A binder for this bacterial DUF3015 domain-containing protein faced a mixed chemical problem. The site was a largely helical surface where aromatic and aliphatic side chains lay among lysines, glutamates and small polar residues, so covering its oily patches also meant accommodating their polar neighbours. All structures and outcomes described here are predictions from a model, and none was measured in an experiment.

The target sequence was: MITLLVPLAAFATTDHDSPNPSFGTQLSGCSAFFNLLSQSKSEFSEGMKGFAFAATNYSIVAFADASKAEVAAGKSMLSLADEFPNLMHDKAAFEKKFLTCVATLKTAELELRPRMDSTTKELVPEIFGEK

The starting design, a 66-residue minibinder, was: MTYPDFEDIDPDPFQPFIDLKERADRAADEDVEAIAREAFRVLRRQQRSPGAARGARRAAKYFMGL

Computed backbone of the complex, before any changes:
């Protein structure tokens, strides 16, 4: 059994305020993607704005640096401008990215929300809850 | 559970990012960060909505069965 899966829980315990720029970058990419979906005619477009807003705020927590998170989010939108035509024509890739980003956002709520101050917790809604 | 169709994406709100990407492609490396920050400001404005929290919880319940 590979023990690498267990150290993530240990990192959450001992590195509560430590930067995780890889996770921050991942969340920034998901925020850009959810923002694109929020411009659709789907009944879930308003929910995608909420997912995007949450992903952006969790990215700030993961970077532990709002300035770095802002640059990463902006770069993610610029990268999405390049990916956009391919995503619109490859439904399998689209669905995979969507599922990956929803899972990423849920993980962020479980792991990063406890690191938020009370003011930020009031602004960022709890989306998935205790489970 | 079925995935909703996200195909009817309005191109108008996305055009600023296409324009900024074109600027970034022509920019010197030291100017790209400023362009990225400009893109973030556009993104942040597009994320604001009064119904977003309720919509997000509804979407999460719908898609969590995946």
């Amino acid at each position: 059994m590979i023990t690498l899966l267990v150290p993530l829980a240990a990192f959450a315990t001992t590195d509560h305020d430590s930067p995780n720029p890889s996770f921050g970058t991942q969340l920034s990419g998901c925020s850009a993607f959810f923002n694109l979906l929020s411009q659709s005619k789907s009944e879930f477009s308003e929910g995608m704005k909420g997912f995007a807003f949450a992903a952006t705020n969790y990215s700030i927590v993961a970077f532990a640096d709002a300035s770095k998170a802002e640059v990463a989010a902006g770069k993610s939108m610029l990268s999405l401008a390049d990916e956009f035509p391919n995503l619109m024509h490859d439904k399998a890739a689209f669905e995979k990215k969507f599922l990956t980003c929803v899972a990423t956002l849920k993980t962020a709520e479980l792991e990063l929300r406890p690191r938020m101050d009370s003011t930020t917790k009031e602004l960022v809604p709890e989306i998935f809850g205790e489970k | 559970m079925t995935y909703p169709d996200f195909e009817d994406i309005d191109p108008d709100p996305f055009q600023p990012f296409i324009d900024l990407k074109e600027r970034a492609d022509r920019a010197a490396d030291e100017d790209v960060e400023a362009i990225a920050r400009e893109a973030f400001r556009v993104l942040r404005r597009q994320q604001r909505s009064p119904g977003a929290a309720r919509g997000a919880r509804r979407a999460a319940k719908y898609f969590m069965g995946l």

The binder met the target with an N-terminal loop and three helices. In each round, a script made a few swaps in the running best, which at first was the starting design.

In round 1, the A36N and F63D variant was predicted to bind worse than the start. The binder's Phe63, in helix 3, had rested against target Phe44 and Phe98, whereas aspartate found no stable partner. Asn36, in binder helix 2, kept alanine's contacts with target Gly74 and Lys75 and added Val71. Putting a charge beside an aromatic patch was the likelier cost, though the swaps were not separated.

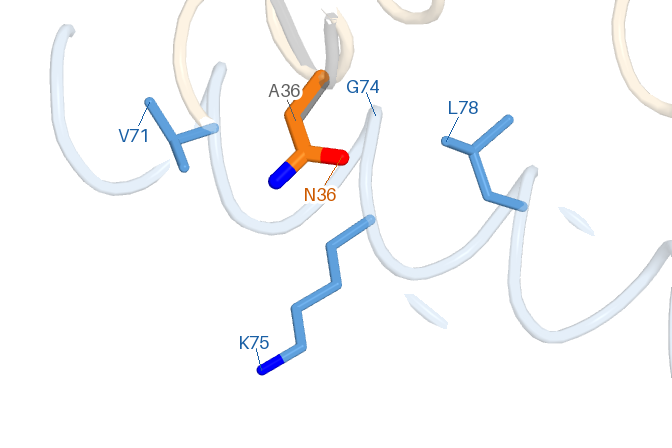
A36N beside target Val71, Gly74, Lys75 and Leu78, with the old side chain gray, the new one orange and target residues blue. Throughout, dashed lines are the polar contacts of just the one model drawn; the text follows the consensus of the predictions, so the two can differ.

Round 2 combined I9F, G55Y and R57F, a change predicted to hurt binding greatly. In the binder's loop, Phe9 gave up isoleucine's contacts with target Leu36, Gln39 and Ser40, keeping Met88 and reaching Phe84. In helix 3, Tyr55 pressed on target Glu46 and Gly47, while Phe57 left target Ile127 for Tyr58 and Arg113. Binder Ala53 and Ala56 also lost contacts, suggesting that the added bulk disturbed the seating of that helix.

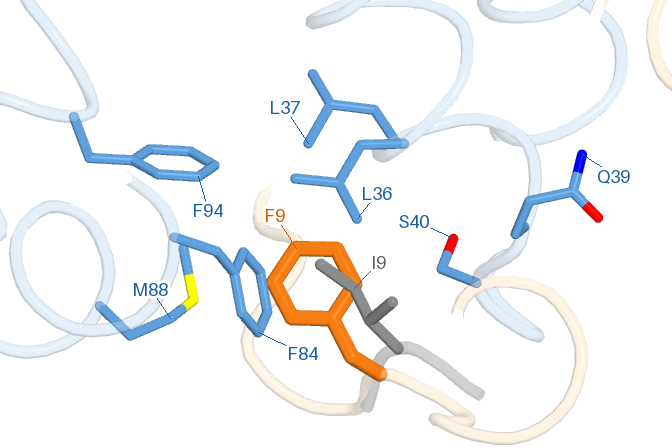
I9F among target Leu36, Gln39, Ser40, Phe84 and Met88.

Round 3 examined A36Y with R58K, and the predicted result was parity with the running best. The binder's Tyr36 spread further than alanine, reaching target Val71 and Leu78. In helix 3, however, Lys58 only grazed target Glu43, with which arginine had formed a salt bridge and a backbone hydrogen bond. A gain and a loss may have cancelled, or both may have mattered little.

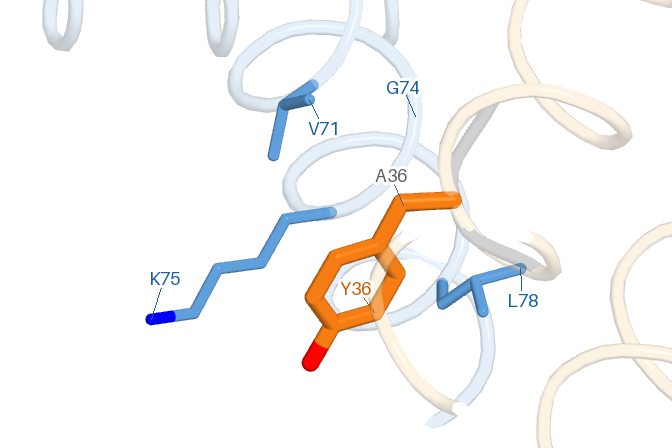
A36Y against target Val71, Gly74, Lys75 and Leu78.

In round 4, the predicted effect of Q47E and R58L on binding was a reduction. The binder's Gln47, in helix 2, had hydrogen-bonded to target Ser31, Thr56 and the backbone of Ala52. Glutamate kept the side-chain bonds but lost the backbone one, consistent with its lack of an amide hydrogen to donate. Binder Leu58 also lost the link to target Glu43, so either swap could have contributed.

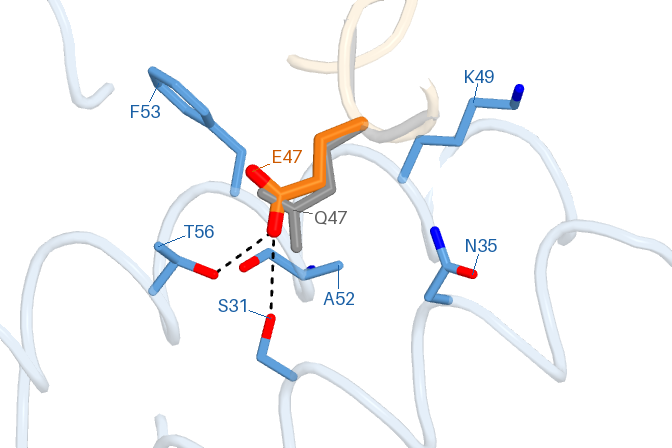
Q47E near target Ser31, Ala52, Phe53 and Thr56.

For round 5's D10V, M64F and L66M variant, the modelled interface bound worse. In binder helix 3, Met64 had touched target Lys106 and Phe128, but the stiffer phenylalanine reached only Phe128. Val10, in the binder's loop, preserved the backbone hydrogen bond to target Gln39 and added contact with Lys41. Neither residue at binder position 66 had a consistent partner. These modest differences did not clearly explain the loss.

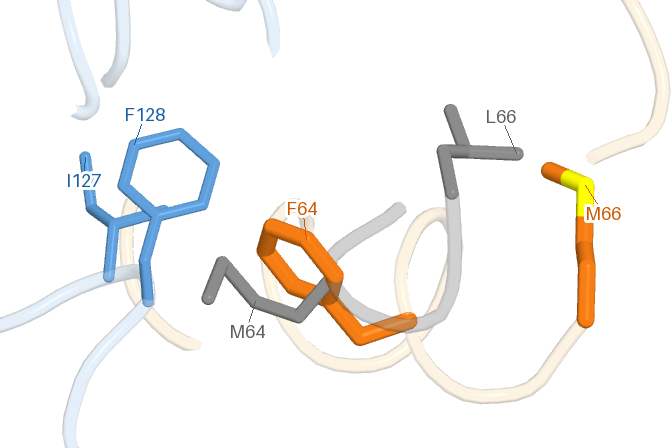
M64F and L66M near target Ile127 and Phe128, with the old binder laid onto the new pose.

Round 6 paired A36Y with L43M, and the change was predicted to help binding. The binder's Tyr36 again extended to target Val71 and Leu78. Further along helix 2, Met43 kept leucine's contacts with target Asn35 and Met77 and added Ala32 and Ala73, plausibly because an unbranched, flexible chain could reach between these small residues.

Binder Phe17 and Leu20 also gained contact with target Leu78, and binder Gln47 bonded to target Asn35, although the salt bridge from binder Arg37 to target Glu70 disappeared. The earlier tie involving A36Y hinted that methionine mattered, but it was never tested alone. Both swaps were carried into the new running best.

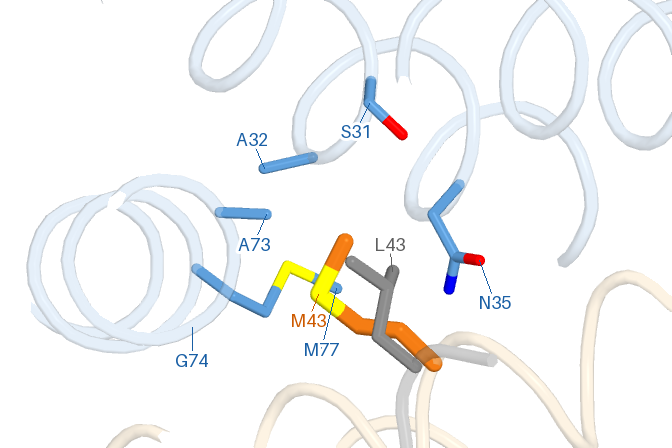
L43M among target Ala32, Asn35, Ala73 and Met77.

Round 7 tested Y3V, A53R and Y62Q, and the computed binding was about level with the running best. In the binder's loop, Val3 added target Phe94 and Leu99 to tyrosine's contacts with Glu95 and Phe98. In helix 3, Arg53 stayed on target Pro125 and bonded to the backbone of Glu122, while Gln62 still met target Phe44. The extra contacts brought no net benefit, and the swaps were dropped.

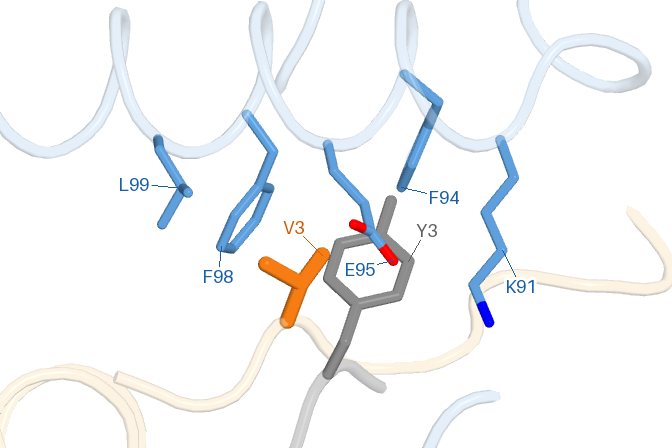
Y3V beside target Phe94, Glu95, Phe98 and Leu99.

In round 8, the expected effect of E7S and A53R was neutral. The binder's loop position 7 only brushed target Met88, whether it held glutamate or serine. Binder Arg53 repeated its bond to the backbone of target Glu122, again without an overall gain. A hydrogen bond can yield little when it replaces bonds to water and immobilizes a long side chain.

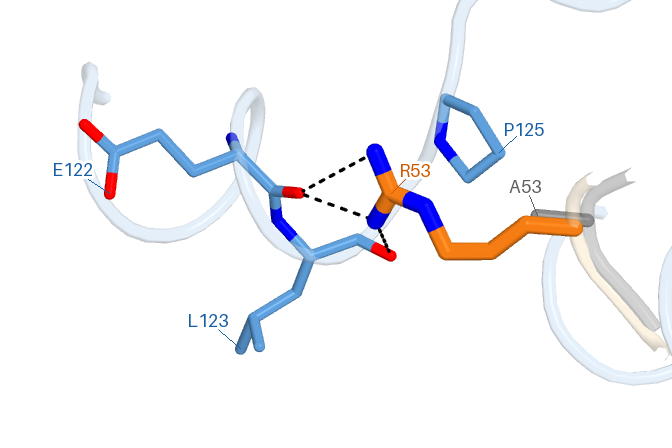
A53R near target Glu122, Leu123 and Pro125.

Round 9 produced the Y3V, P13G and R37H variant, which was predicted to bind better. The binder's Val3 again fitted against target Phe94, Glu95, Phe98 and Leu99. In helix 1, Gly13 largely gave up proline's contact with target Gln39, which binder Gln46 now touched. In helix 2, His37 hydrogen-bonded to target Glu70, where arginine had bonded to Ser67, and stayed against Val71.

Since Y3V had already appeared in a tie, the benefit may have depended on the combination. All three swaps entered the running best.

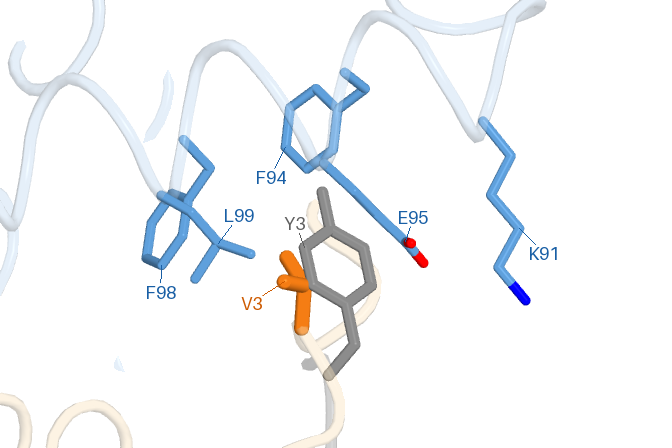
Y3V with target Lys91, Phe94, Glu95, Phe98 and Leu99.

Round 10's change, E33L with Y62K, was predicted to be neutral for binding. Leu33, in binder helix 2, touched target Val71 just as glutamate had, and binder Lys62 took over tyrosine's contact with target Phe44. Even charged side chains have hydrocarbon stems, which may have been all that these contacts required.

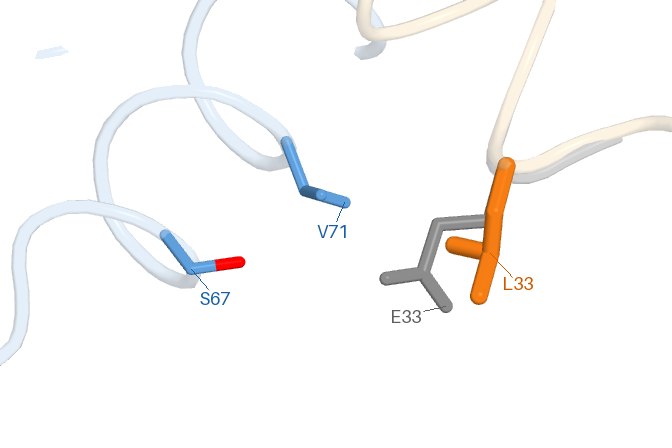
E33L near target Ser67 and Val71.

Round 11 examined F40I with A53V, and the prediction was a loss relative to the running best. The binder's Phe40, in helix 2, had spanned target Thr56, Glu70 and Ala73. The shorter isoleucine no longer reached Thr56, and nearby binder His37 and Ala39 lost contact with target Val71 and Gly74, respectively. Binder Val53 remained on target Pro125, making the missing ring the more likely cause.

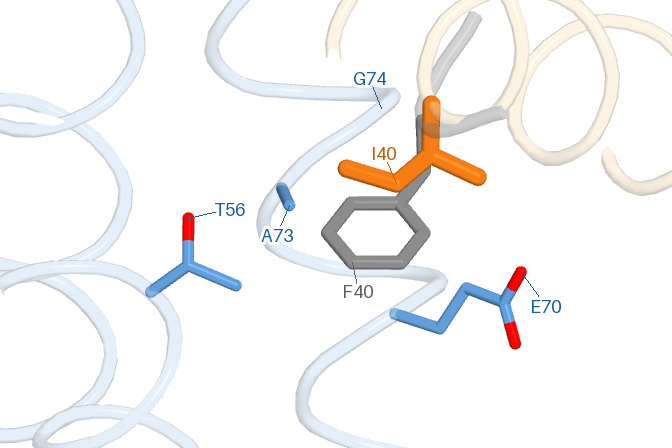
F40I beside target Thr56, Glu70, Ala73 and Gly74.

In round 12, the modelled effect of F40R and A52L was weaker binding. The binder's Arg40 retained only target Glu70, while Leu52, in helix 3, exchanged target Lys49 for Gly50 and Phe53. Binder Arg44 gained a salt bridge to target Glu70, but binder Tyr36, His37 and Met43 each lost an interaction. Both losses involving Phe40 suggested that its broad, flat ring helped to seat helix 2, though each came with a second swap.

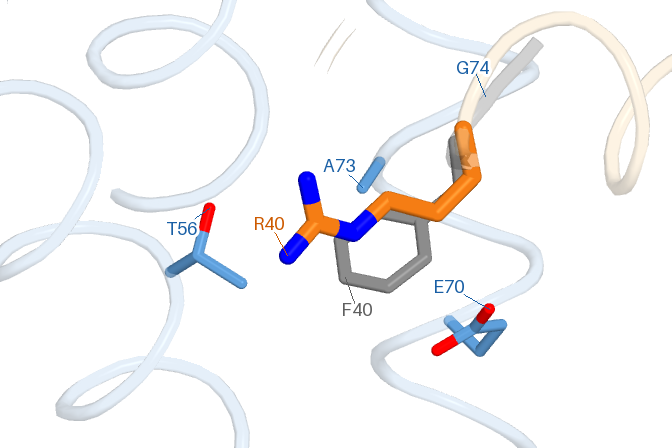
F40R with target Thr56, Glu70, Ala73 and Gly74.

For round 13's V3F and G13A variant, predicted binding was essentially no different. The binder's Phe3 covered the same target residues as valine, and Ala13 restored contact with target Gln39. The tie suggested that valine and glycine were not uniquely suited to these positions.

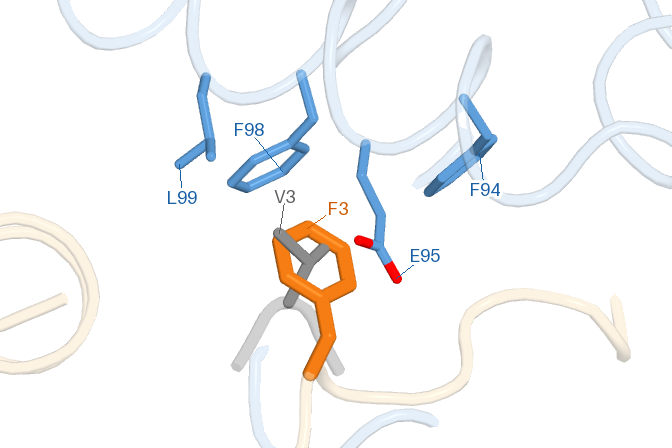
V3F against target Phe94, Glu95, Phe98 and Leu99.

Round 14 brought D8G and K21L, a change computed to be neutral. In binder helix 1, Leu21 kept lysine's packing against target Leu78 and Asp82 but could not form its salt bridge to Asp82. Gly8, in the binder's loop, mostly lost contact with target Lys41, while binder Glu7 gained a backbone hydrogen bond to that residue. The salt bridge appeared dispensable in this setting.

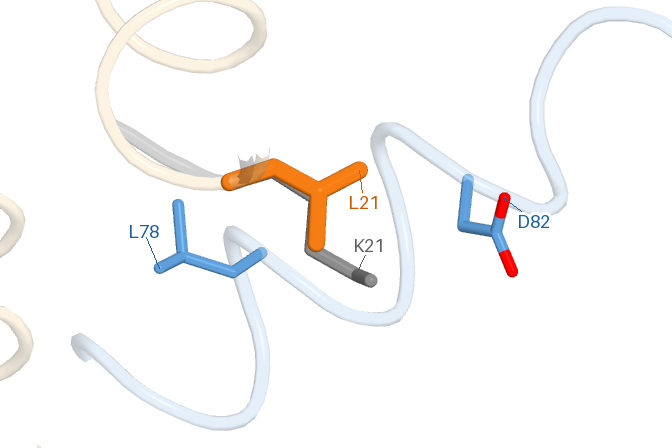
K21L beside target Leu78 and Asp82.

Round 15 tested D8P, H37R and R58K, and the result was predicted parity. The binder's Arg37 bonded to target Ser67 and formed a salt bridge with Glu70, replacing histidine's hydrogen bond. Binder Pro8 made only glancing contact around target Lys41, and binder position 58 had no lasting partner before or after. Histidine and arginine thus both seemed workable opposite the target's Glu70.

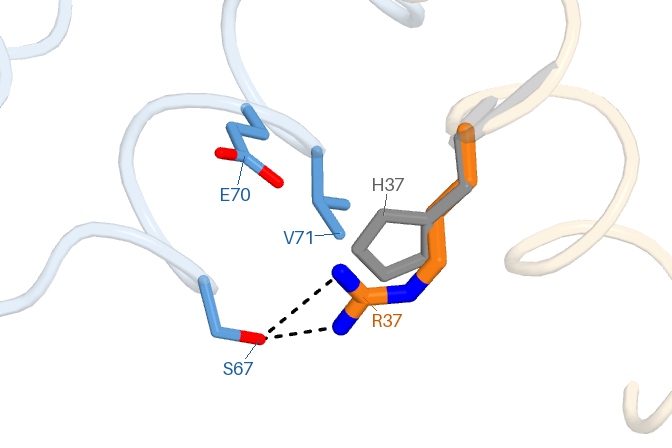
H37R near target Ser67, Glu70 and Val71.

In round 16, the predicted effect of D10E and F17M was a large reduction in binding. The binder's Glu10 gained a salt bridge to target Lys41 but lost the backbone hydrogen bond to Gln39. In helix 1, Phe17 had bridged target Leu36, Met77 and Leu78, whereas methionine held only Met77, and binder Leu20 came away from Leu78. A loosened loop, a thinner hydrophobic cluster or both could have outweighed the new charge pair.

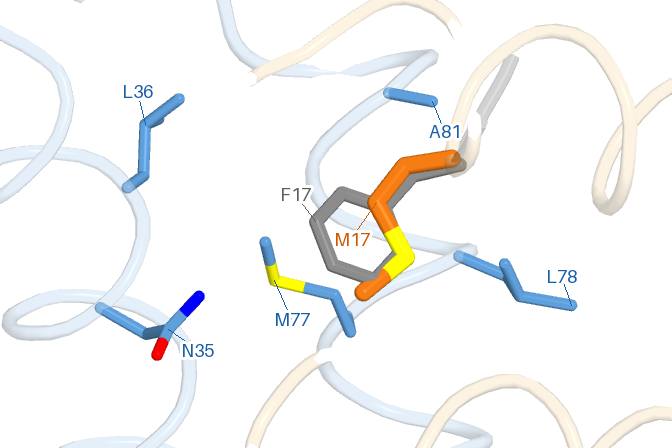
F17M among target Leu36, Met77, Leu78 and Ala81.

For round 17's I9T, A39D and S49N variant, the interface was predicted to bind far worse. The binder's Ala39, in helix 2, had sat against target Gly74 and Leu78. Aspartate lost both contacts, probably being too large and too polar for that close approach. Binder Thr9 traded target Gln39, Ser40 and Phe84 for Leu36. In the loop before helix 3, Asn49 touched target Lys49 but lost serine's hydrogen bond to Glu46. With damage in several places, no single swap could be blamed.

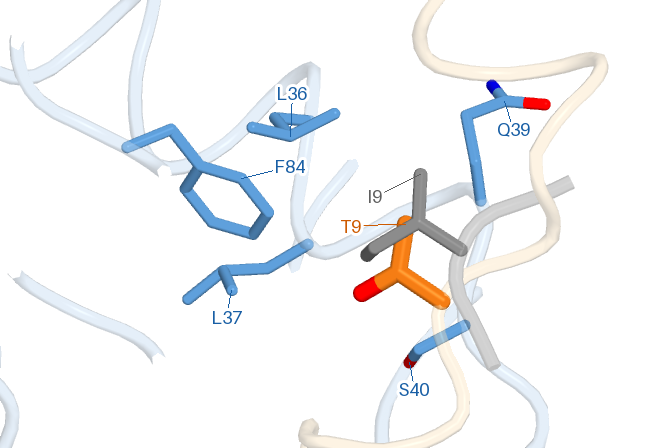
I9T near target Leu36, Gln39, Ser40 and Phe84.

Round 18's change, Y36H with Y62F, was expected to leave binding about the same. The binder's His36 kept target Val71, Gly74 and Lys75 but fell short of Leu78, and binder Phe62 stayed on target Phe44. Neither tyrosine's hydroxyl seemed necessary, nor did the reach from binder position 36 to target Leu78.

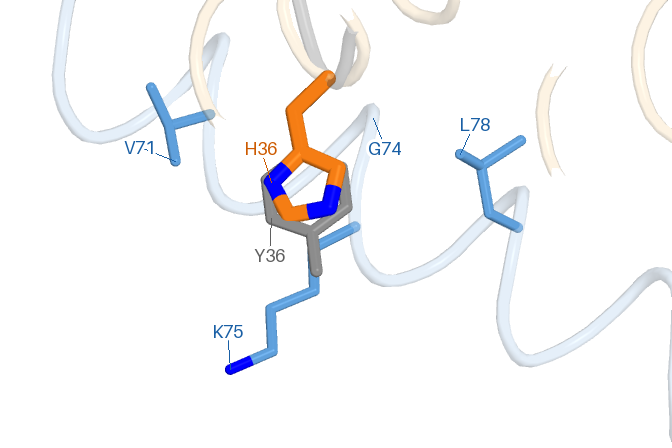
Y36H beside target Val71, Gly74, Lys75 and Leu78.

Round 19 examined Y62F with L66D, and the modelled result was a tie with the running best. Binder Phe62 again met target Phe44, while Asp66 gave up leucine's contact with target Phe128. At the binder's C-terminus, a charge could presumably turn toward water at little cost.

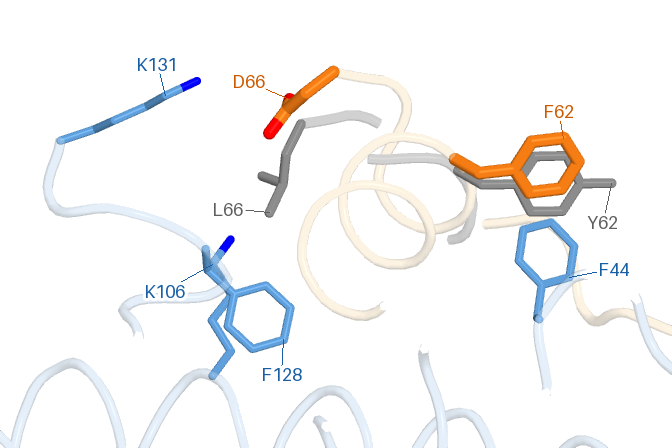
L66D and Y62F with target Phe44, Lys106, Phe128 and Lys131.

The best design overall was the one from round 9, carrying Y3V, P13G, A36Y, R37H and L43M. It was predicted to bind far better than the start, with a confidently modelled interface.

Its sequence was: MTVPDFEDIDPDGFQPFIDLKERADRAADEDVEAIYHEAFRVMRRQQRSPGAARGARRAAKYFMGL

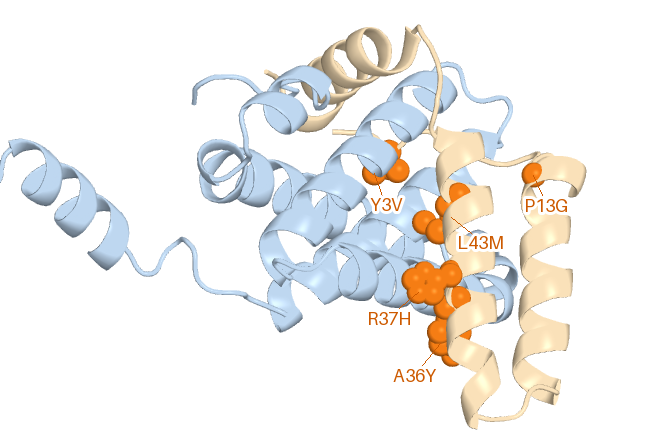
The final complex, with the target pale blue, the binder pale orange and side chains that differ from the start shown as orange spheres.

Although swaps were always tested in groups, the predictions favored a well-fitted hydrophobic core. On the binder, that meant aromatic rings at position 17 against target Leu36, Met77 and Leu78, at 40 across target Thr56, Glu70 and Ala73, and at 63 against target Phe44 and Phe98. They also favored flexible methionine at 43, isoleucine at 9 and a small alanine at 39 facing target Gly74. Among polar features, the binder's Gln47 amide and the backbone bond from Asp10 to target Gln39 appeared worth keeping.

There was more freedom at binder position 3, where valine or phenylalanine served, at 36, which took tyrosine or histidine, and at 37, which took histidine or arginine. Positions 8, 33, 62 and 66 also tolerated quite different side chains. The predictions argued against acidic residues at 39, 47 and 63, against replacing the core rings, and against crowding the face of helix 3 with new aromatics. Added salt bridges did not rescue designs whose central packing had been lost.